# Shaping a nanobody against a RelE/ParE family toxin

The starting design is a 124-residue nanobody that brings all three of its binding loops, the CDRs, against a bacterial type II toxin-antitoxin system toxin of the RelE/ParE family.

Target sequence: MNRRRVVFSPEAQADLLDLYEWIADAASPETAMAYIARVEQFISGFEIGAERGGRRDDVRPGLRTIGFERRLTIAFVVGEDVTILRVFYGGRNWEGALGSH

Starting nanobody: QVQLVESGGGLVQPGGSLRLSCAASGFTVDDYNMAWFRQAPGKEREGVSWLLAIGDITTYVDSVKDRFTISRHNANNTVYLQMNMLKPEDTAIYYCAAGDPSSRLRSVRDADYWGQGTQVTVSS

Computed backbone of the complex, before any changes:
């Protein structure tokens, strides 16, 4: 297995902030921080074994997606680094967001 | 066809316990945000307990915190509200509600589906 740096796109950072704010408003800041920490811990594992999830080259060349607890879709690409492109919540039409021709 | 059916209400003495059930059909409770609301006589229907699909996060209004526990049992597609240390102020009709995962279910208008309600009466 190759070890790679995990980097977040500006869009993925905004996605995580939006998710934090939604949970904090629905429950509490403490609950939101705990959930985001679990998401970030899961993503940190991509440093080793980044070639995971489903390949979605039909949507965007090099794209991979993986679910987190059936609630999030994490979209990423694997190169020299692992780049997290987006973190989508729920069953939103994420394919349209990534498939811009 | 979506249906929510509450049961388990009744008459109980102060300090007693009840467990309410909300049996769902037409959707999977694990995929929705679920909540219990209550309506006391002459009052507006208000949320008391929430179970969010994301993270299985539970939250409660302060007045029932540490006395009520919301839970889900996926095998029978049912949500529960365990109510302990009941007080006369808890007397109300209790309603199960379900909302889309993007909804916080904070107000009556946020719910997509409602049960018929079950009466809880706490008196000596």
């Amino acid at each position: 297995m190759n070890r790679r740096r995990v980097v977040f796109s500006p869009e993925a950072q905004a996605d995580l902030l939006d998710l934090y704010e939604w949970i904090a408003d629905a429950a509490s800041p403490e609950t939101a921080m705990a959930y985001i920490a679990r998401v970030e811990q899961f993503i940190s594992g991509f440093e080793i074994g980044a070639e995971r999830g489903g390949r979605r080259d039909d949507v965007r060349p090099g794209l991979r997606t993986i679910g987190f607890e059936r609630r999030l879709t994490i979209a990423f690409v694997v190169g020299e680094d692992v780049t997290i492109l987006r973190v989508f919540y729920g069953g939103r039409n994420w394919e349209g967001a990534l498939g811009s021709h | 066809q979506v249906q929510l059916v509450e049961s388990g209400g009744g008459l109980v003495q102060p300090g007693g316990s009840l467990r309410l059930s909300c049996a769902a059909s037409g959707f999977t409770v694990d995929d929705y945000n679920m909540a219990w609301f209550r309506q006391a006589p002459g009052k507006e229907r208000e949320g008391v307990s929430w179970l969010l699909a994301i993270g299985d996060i539970t939250t409660y209004v302060d007045s029932v915190k540490d006395r009520f526990t919301i839970s889900r049992h996926n095998a029978n597609n049912t949500v529960y509200l365990q109510m302990n240390m009941l007080k006369p102020e808890d007397t109300a009709i209790y309603y199960c509600a379900a909302g889309d995962p993007s909804s916080r279910l904070r107000s009556v208008r946020d719910a997509d589906y409602w049960g018929q309600g079950t009466q809880v009466t706490v008196s000596s």

Numbering runs sequentially along each chain, without an antibody scheme. In CDR1, Asp30 and Asp31 form salt bridges with target Arg70 and Arg71. CDR2 lays Leu52, Ile54 and Ile57 against a largely hydrophobic target surface that includes Leu19, Trp22, Ile23, Tyr35 and Tyr89. CDR3 hydrogen-bonds to target Tyr89 and Trp22, and its Arg104 pairs with target Asp25.

All structures and outcomes here come from a model, so they are plausible predictions that no measurement has confirmed. Each step makes replacements in the nanobody and is compared with the reference, the best design so far.

## Step 1: Asp30 to Glu, Pro101 to Glu

Problem: What happens when glutamate enters both CDR1 and CDR3?

Solution: The pair is expected to enhance affinity and becomes the reference. Glu101 keeps proline's backbone hydrogen bond to target Tyr89, adds one to the backbone of Gly91, and rests against Tyr89 and Gly90. Glu30 keeps the salt bridge to target Arg70 but loses the one to Arg71. Elsewhere, binder Arg72 no longer sits near the like-charged target Arg71, and Ser102 loses its bond to target Trp22. The added contacts may explain the gain, though neither replacement is tested alone.

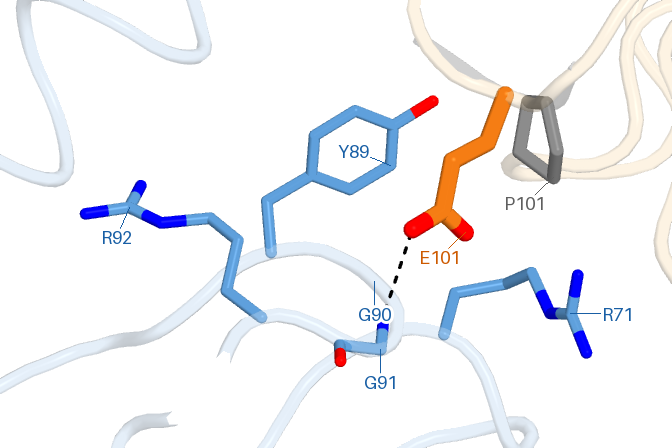
Pro101 to Glu, with the old side chain gray, the new one orange, and target Arg71 and Tyr89 to Arg92 blue. These views use one predicted model apiece and draw its polar contacts as dashes; the text goes by what most predictions agree on, which may be fewer bonds.

## Step 2: Asp31 to Glu, Ile57 to Arg

Problem: Can CDR1 take a longer acid while CDR2 takes a positive charge?

Solution: Predicted affinity falls sharply, and the model cannot place the nanobody reliably. Asp31 had bridged both target arginines, and Ile57 had touched target Thr31. Either the altered reach or the new charge could be responsible.

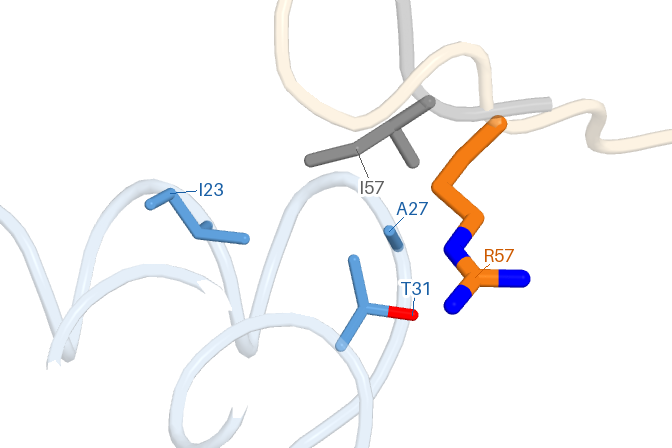
Ile57 to Arg beside target Ile23, Ala27 and Thr31.

## Step 3: Arg106 to Met

Problem: Does this CDR3 position need its charge?

Solution: The modelled interaction is about as strong as before, and the reference stays. Arg106 hydrogen-bonded to the backbone of target Ala26, whereas methionine makes no lasting contact. That bond apparently contributes little.

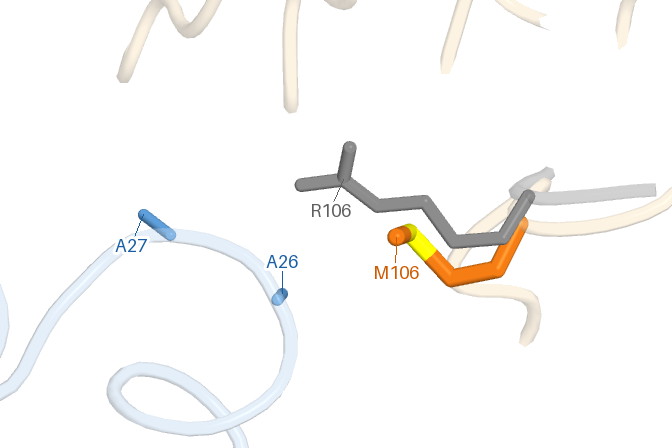
Arg106 to Met beside target Ala26 and Ala27.

## Step 4: Arg104 to Lys

Problem: Does it matter which basic residue occupies this CDR3 position?

Solution: With lysine the modelled interaction gets stronger, giving a new reference. Like arginine, it lies against target Trp22, Asp25 and Ala26 and pairs with Asp25. Binder Arg106 now also forms a salt bridge with that aspartate, so perhaps the slimmer lysine leaves room for a second partner.

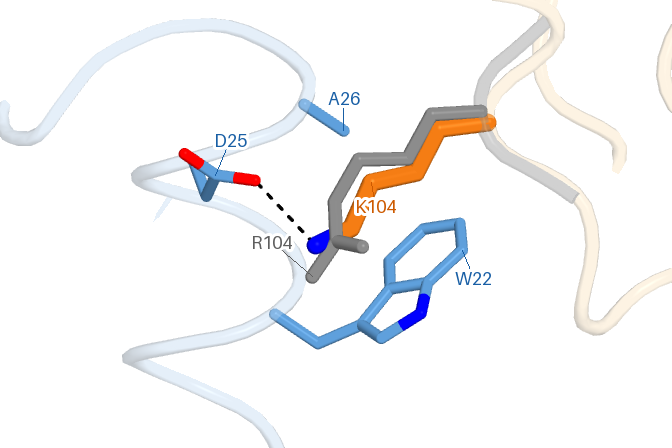
Arg104 to Lys beside target Trp22, Asp25 and Ala26.

## Step 5: Asp31 to Arg, Ile57 to Thr, Lys104 to Ser

Problem: How does a charge reversal in CDR1 fare alongside small polar residues in CDR2 and CDR3?

Solution: This set is expected to reduce affinity greatly. Arg31 trades two salt bridges for likely repulsion from target Arg71. Ser104 retains only target Ala26, and binder Arg106 also lets go of Asp25, while Thr57 still touches target Thr31. The lost charge pairing is a plausible cause.

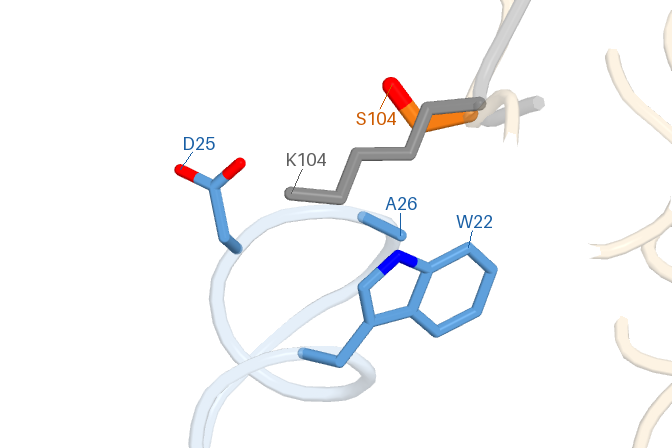
Lys104 to Ser beside target Trp22, Asp25 and Ala26.

## Step 6: Ile57 to Trp

Problem: What does a much larger hydrophobic side chain do here in CDR2?

Solution: The modelled interaction gets far weaker. Tryptophan still meets target Thr31, and binder Leu52 gains target Ala26, but Ile54 loses target Leu19. The bulky ring may shift the loop out of its close fit.

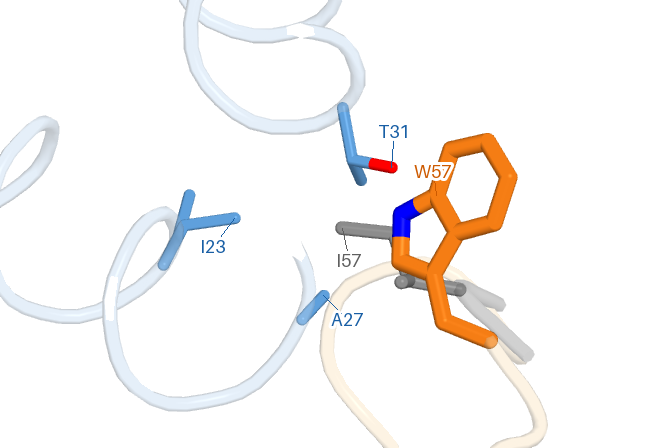
Ile57 to Trp beside target Ile23, Ala27 and Thr31.

## Step 7: Leu52 to Phe, Gly99 to Ala, Ser102 to Phe

Problem: What follows from a phenylalanine in CDR2, plus an alanine and another phenylalanine in CDR3?

Solution: Together they are expected to enhance affinity, and all three are carried forward. Phe52 keeps target Trp22 and adds Ala26. Where Ser102 only grazed Trp22, Phe102 makes a backbone hydrogen bond to it and nestles against target Tyr89 and Arg92. Position 99 has no persistent target contact in either form. Binder Ile57 also gains target Ile23, and Glu101 pairs with target Arg71. Flat rings suit aromatic and arginine neighbours, but the credit cannot be divided.

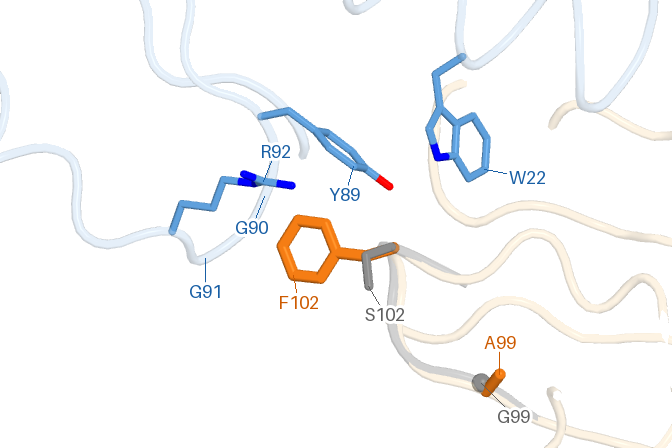
Ser102 to Phe and Gly99 to Ala, with target Trp22 and Tyr89 to Arg92.

## Step 8: Ala53 to Asp, Ile54 to Phe, Ser103 to Gly

Problem: How do an acid and a ring in CDR2 combine with a glycine in CDR3?

Solution: A large drop in affinity is predicted. Asp53 adds a salt bridge to alanine's contact with target Arg71, but Glu101 loses its own. Phe54 keeps target Tyr89 yet exchanges Leu19, Ile23 and Tyr35 for Trp22 and Arg71. Position 103 only brushes Trp22 either way. Losing isoleucine's hydrophobic fit may be the main cost.

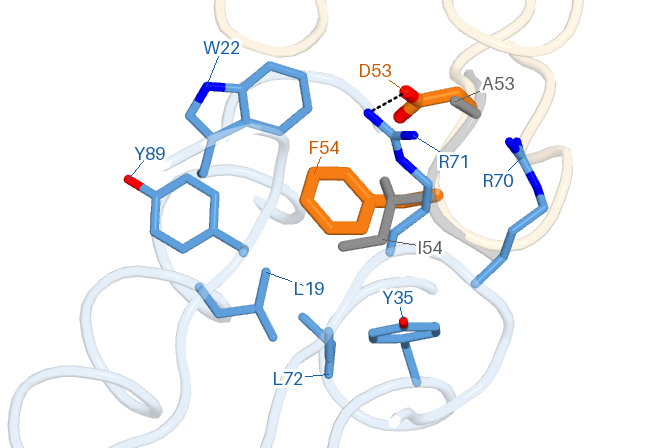
Ile54 to Phe and Ala53 to Asp, with target residues including Leu19, Trp22, Tyr35, Arg71 and Tyr89.

## Step 9: Glu30 to Ser

Problem: Is this CDR1 acid needed?

Solution: Predicted affinity is essentially unchanged, so Glu30 stays. Serine gives up the salt bridge to target Arg70 and only skims Arg70 and Arg71. Neighbouring Asp31 may supply enough charge pairing.

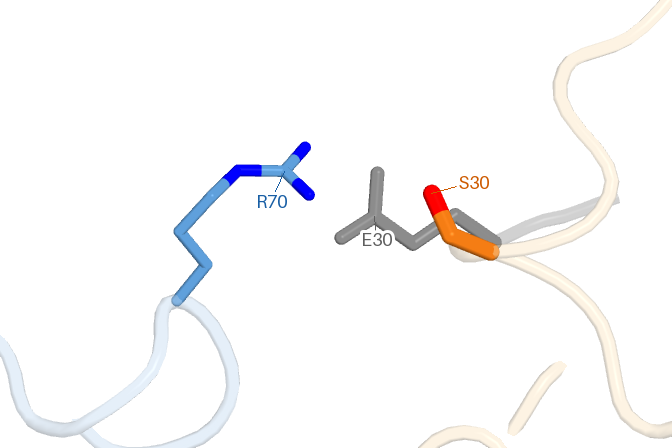
Glu30 to Ser beside target Arg70.

## Step 10: Gly55 to Ser, Ile57 to Val, Ser103 to Gly

Problem: What do two modest size changes in CDR2 and one in CDR3 add up to?

Solution: The modelled interaction becomes much weaker, and the nanobody sits differently. Ser55 now meets target Phe8, Gln13 and Glu40, while Val57 leaves target Ile23 and Thr31 for Gln13, Leu16 and Leu17. These contacts describe another pose and do not reveal which replacement upset the original.

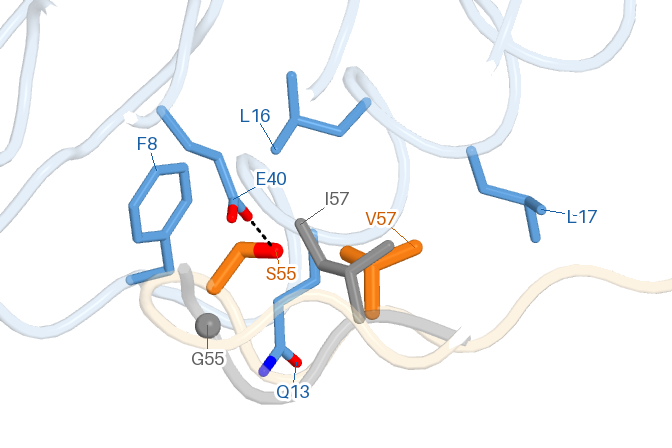
Gly55 to Ser and Ile57 to Val, with the old binder overlaid on the new pose near target Phe8, Gln13, Leu16, Leu17 and Glu40.

## Step 11: Gly55 to Val

Problem: What does a branched side chain at this CDR2 position do by itself?

Solution: Valine is expected to reduce affinity severely. Glycine lay lightly against target Tyr35, Arg38, Glu69 and Arg71. Valine presses on Tyr35, and binder Thr59 loses target Ala27. The loop may need glycine's small size or its backbone freedom.

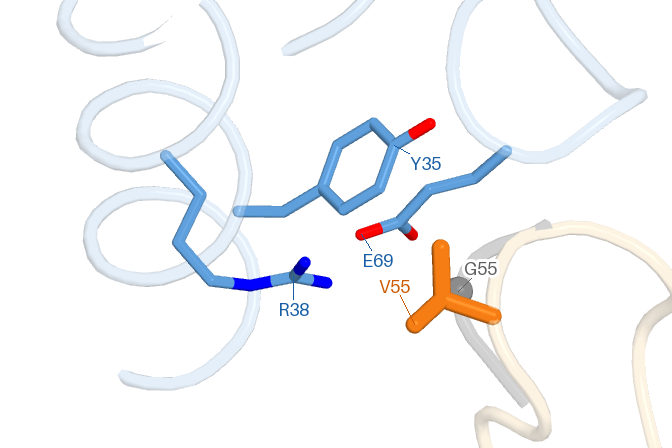
Gly55 to Val beside target Tyr35, Arg38 and Glu69.

## Step 12: Phe52 to Tyr

Problem: Does a hydroxyl on this CDR2 ring matter?

Solution: The modelled interaction holds roughly level, and Phe52 is retained. Both rings contact target Trp22 and Ala26, and the hydroxyl finds no evident partner.

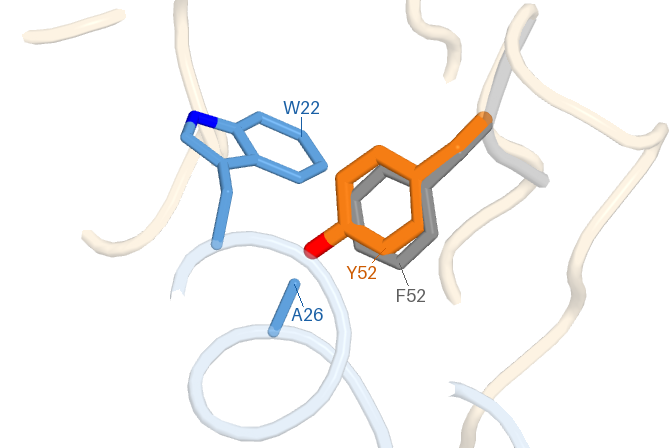
Phe52 to Tyr beside target Trp22 and Ala26.

## Step 13: Gly55 to Tyr, Ile57 to Leu, Lys104 to Ser

Problem: What comes of tyrosine and leucine in CDR2, with serine in CDR3?

Solution: Expected affinity drops steeply, and no dependable pose emerges. There are no new contacts to interpret, although a large ring replacing Gly55 fits the idea that this position tolerates little.

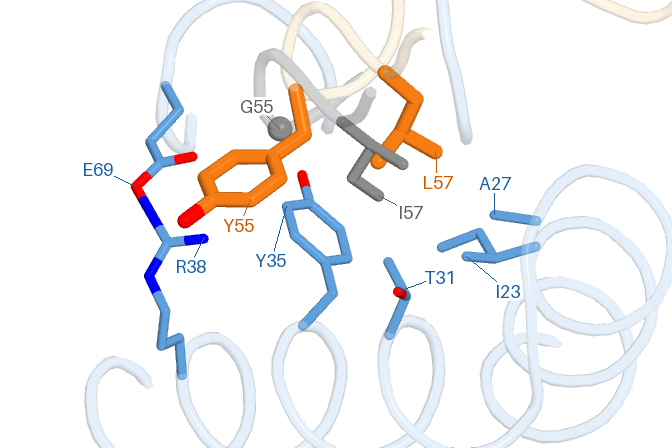
Gly55 to Tyr and Ile57 to Leu, with target Ile23, Ala27, Thr31, Tyr35, Arg38 and Glu69.

## Step 14: Lys104 to Ser

Problem: What does this CDR3 replacement do alone?

Solution: The modelled interaction gets weaker. Serine loses the salt bridge to target Asp25 and scarcely reaches Trp22 and Ala26, while binder Arg106 loses its hydrogen bond to the Asp25 backbone. Length and charge both seem useful. The loss is smaller than in steps 5 and 13, suggesting that their other replacements also cost something.

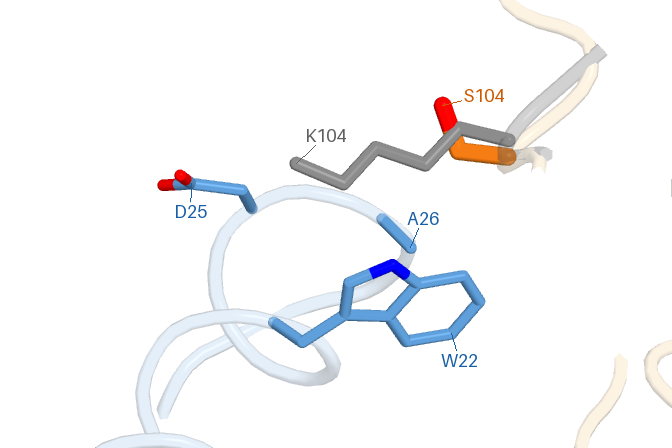
Lys104 to Ser on its own, beside target Trp22, Asp25 and Ala26.

## Step 15: Phe102 to Trp

Problem: How does a larger ring fare at this CDR3 position?

Solution: Tryptophan is expected to reduce affinity by a wide margin. It contacts target Leu19, Trp22 and Tyr89 but gives up Arg92 and the backbone bond to Trp22. Binder Glu101 also loses its packing against target Gly90. The larger ring probably unsettles the loop.

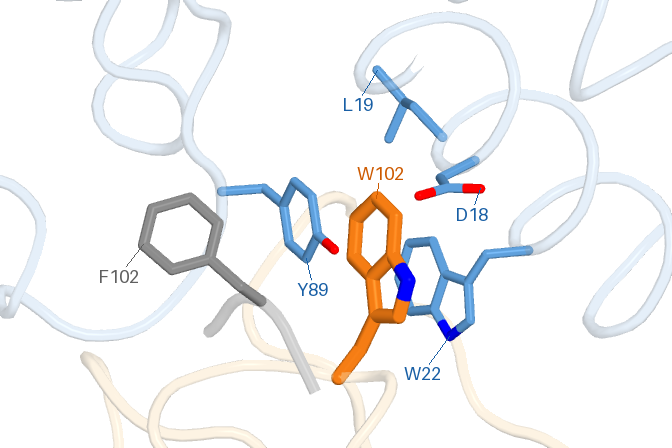
Phe102 to Trp, with the old binder overlaid on the new pose near target Asp18, Leu19, Trp22 and Tyr89.

## Step 16: Asn33 to Val, Thr59 to Tyr, Glu101 to Lys

Problem: What results from one replacement in each CDR, including a charge reversal?

Solution: Predicted binding is far weaker, in a different pose. Lys101 pairs with target Glu47, abandoning Arg71 and the Tyr89 to Gly91 stretch. Tyr59 leaves target Ala27 for a patch including Leu17, Tyr20 and Met33, and Val33 loses asparagine's faint contact with target Trp22. A positive charge near target Arg71 is a likely but unisolated cause.

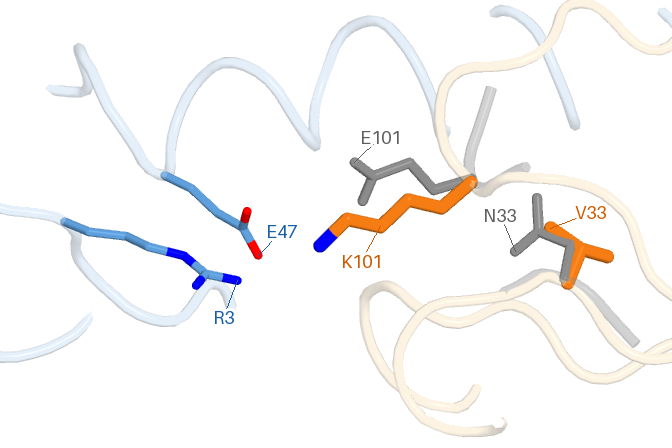
Glu101 to Lys and Asn33 to Val, with the old binder overlaid on the new pose near target Arg3 and Glu47.

## What this target wants from a binder

The best design is the reference from step 7, carrying Glu30, Phe52, Ala99, Glu101, Phe102 and Lys104. Its interface is modelled with confidence, and its predicted affinity is far above that of the start.

Final nanobody: QVQLVESGGGLVQPGGSLRLSCAASGFTVEDYNMAWFRQAPGKEREGVSWLFAIGDITTYVDSVKDRFTISRHNANNTVYLQMNMLKPEDTAIYYCAAADEFSKLRSVRDADYWGQGTQVTVSS

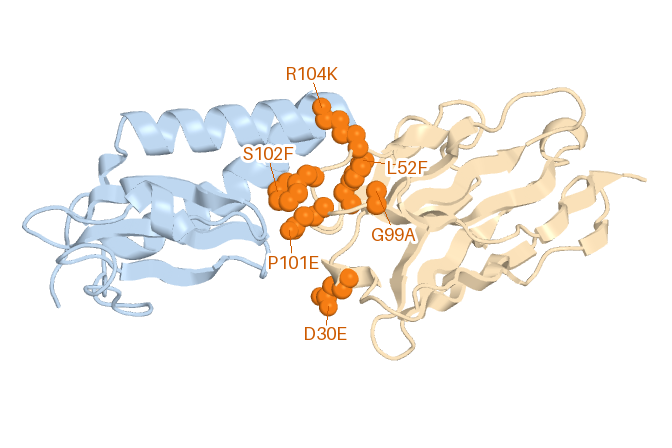
The final complex, with the target pale blue, the binder pale orange, and side chains that differ from the start as orange spheres.

The predictions favor matched charges around a closely fitted hydrophobic centre. Acids at binder positions 31 and 101 face the target's Arg70 and Arg71 patch, while Lys104, preferred over arginine and serine, meets target Asp25. Between them, Ile54 and Ile57 cover the target surface around Ile23, Phe or Tyr at 52 lies against target Trp22, and Phe102 meets target Tyr89 and Arg92. Binder positions 30 and 106 appear more forgiving.

The clearest things to avoid are tryptophan at 57 or 102, valine in place of Gly55, and serine at 104. Positive charges at 31 or 101 and phenylalanine at 54 also look unfavorable, though that evidence comes only from combined replacements.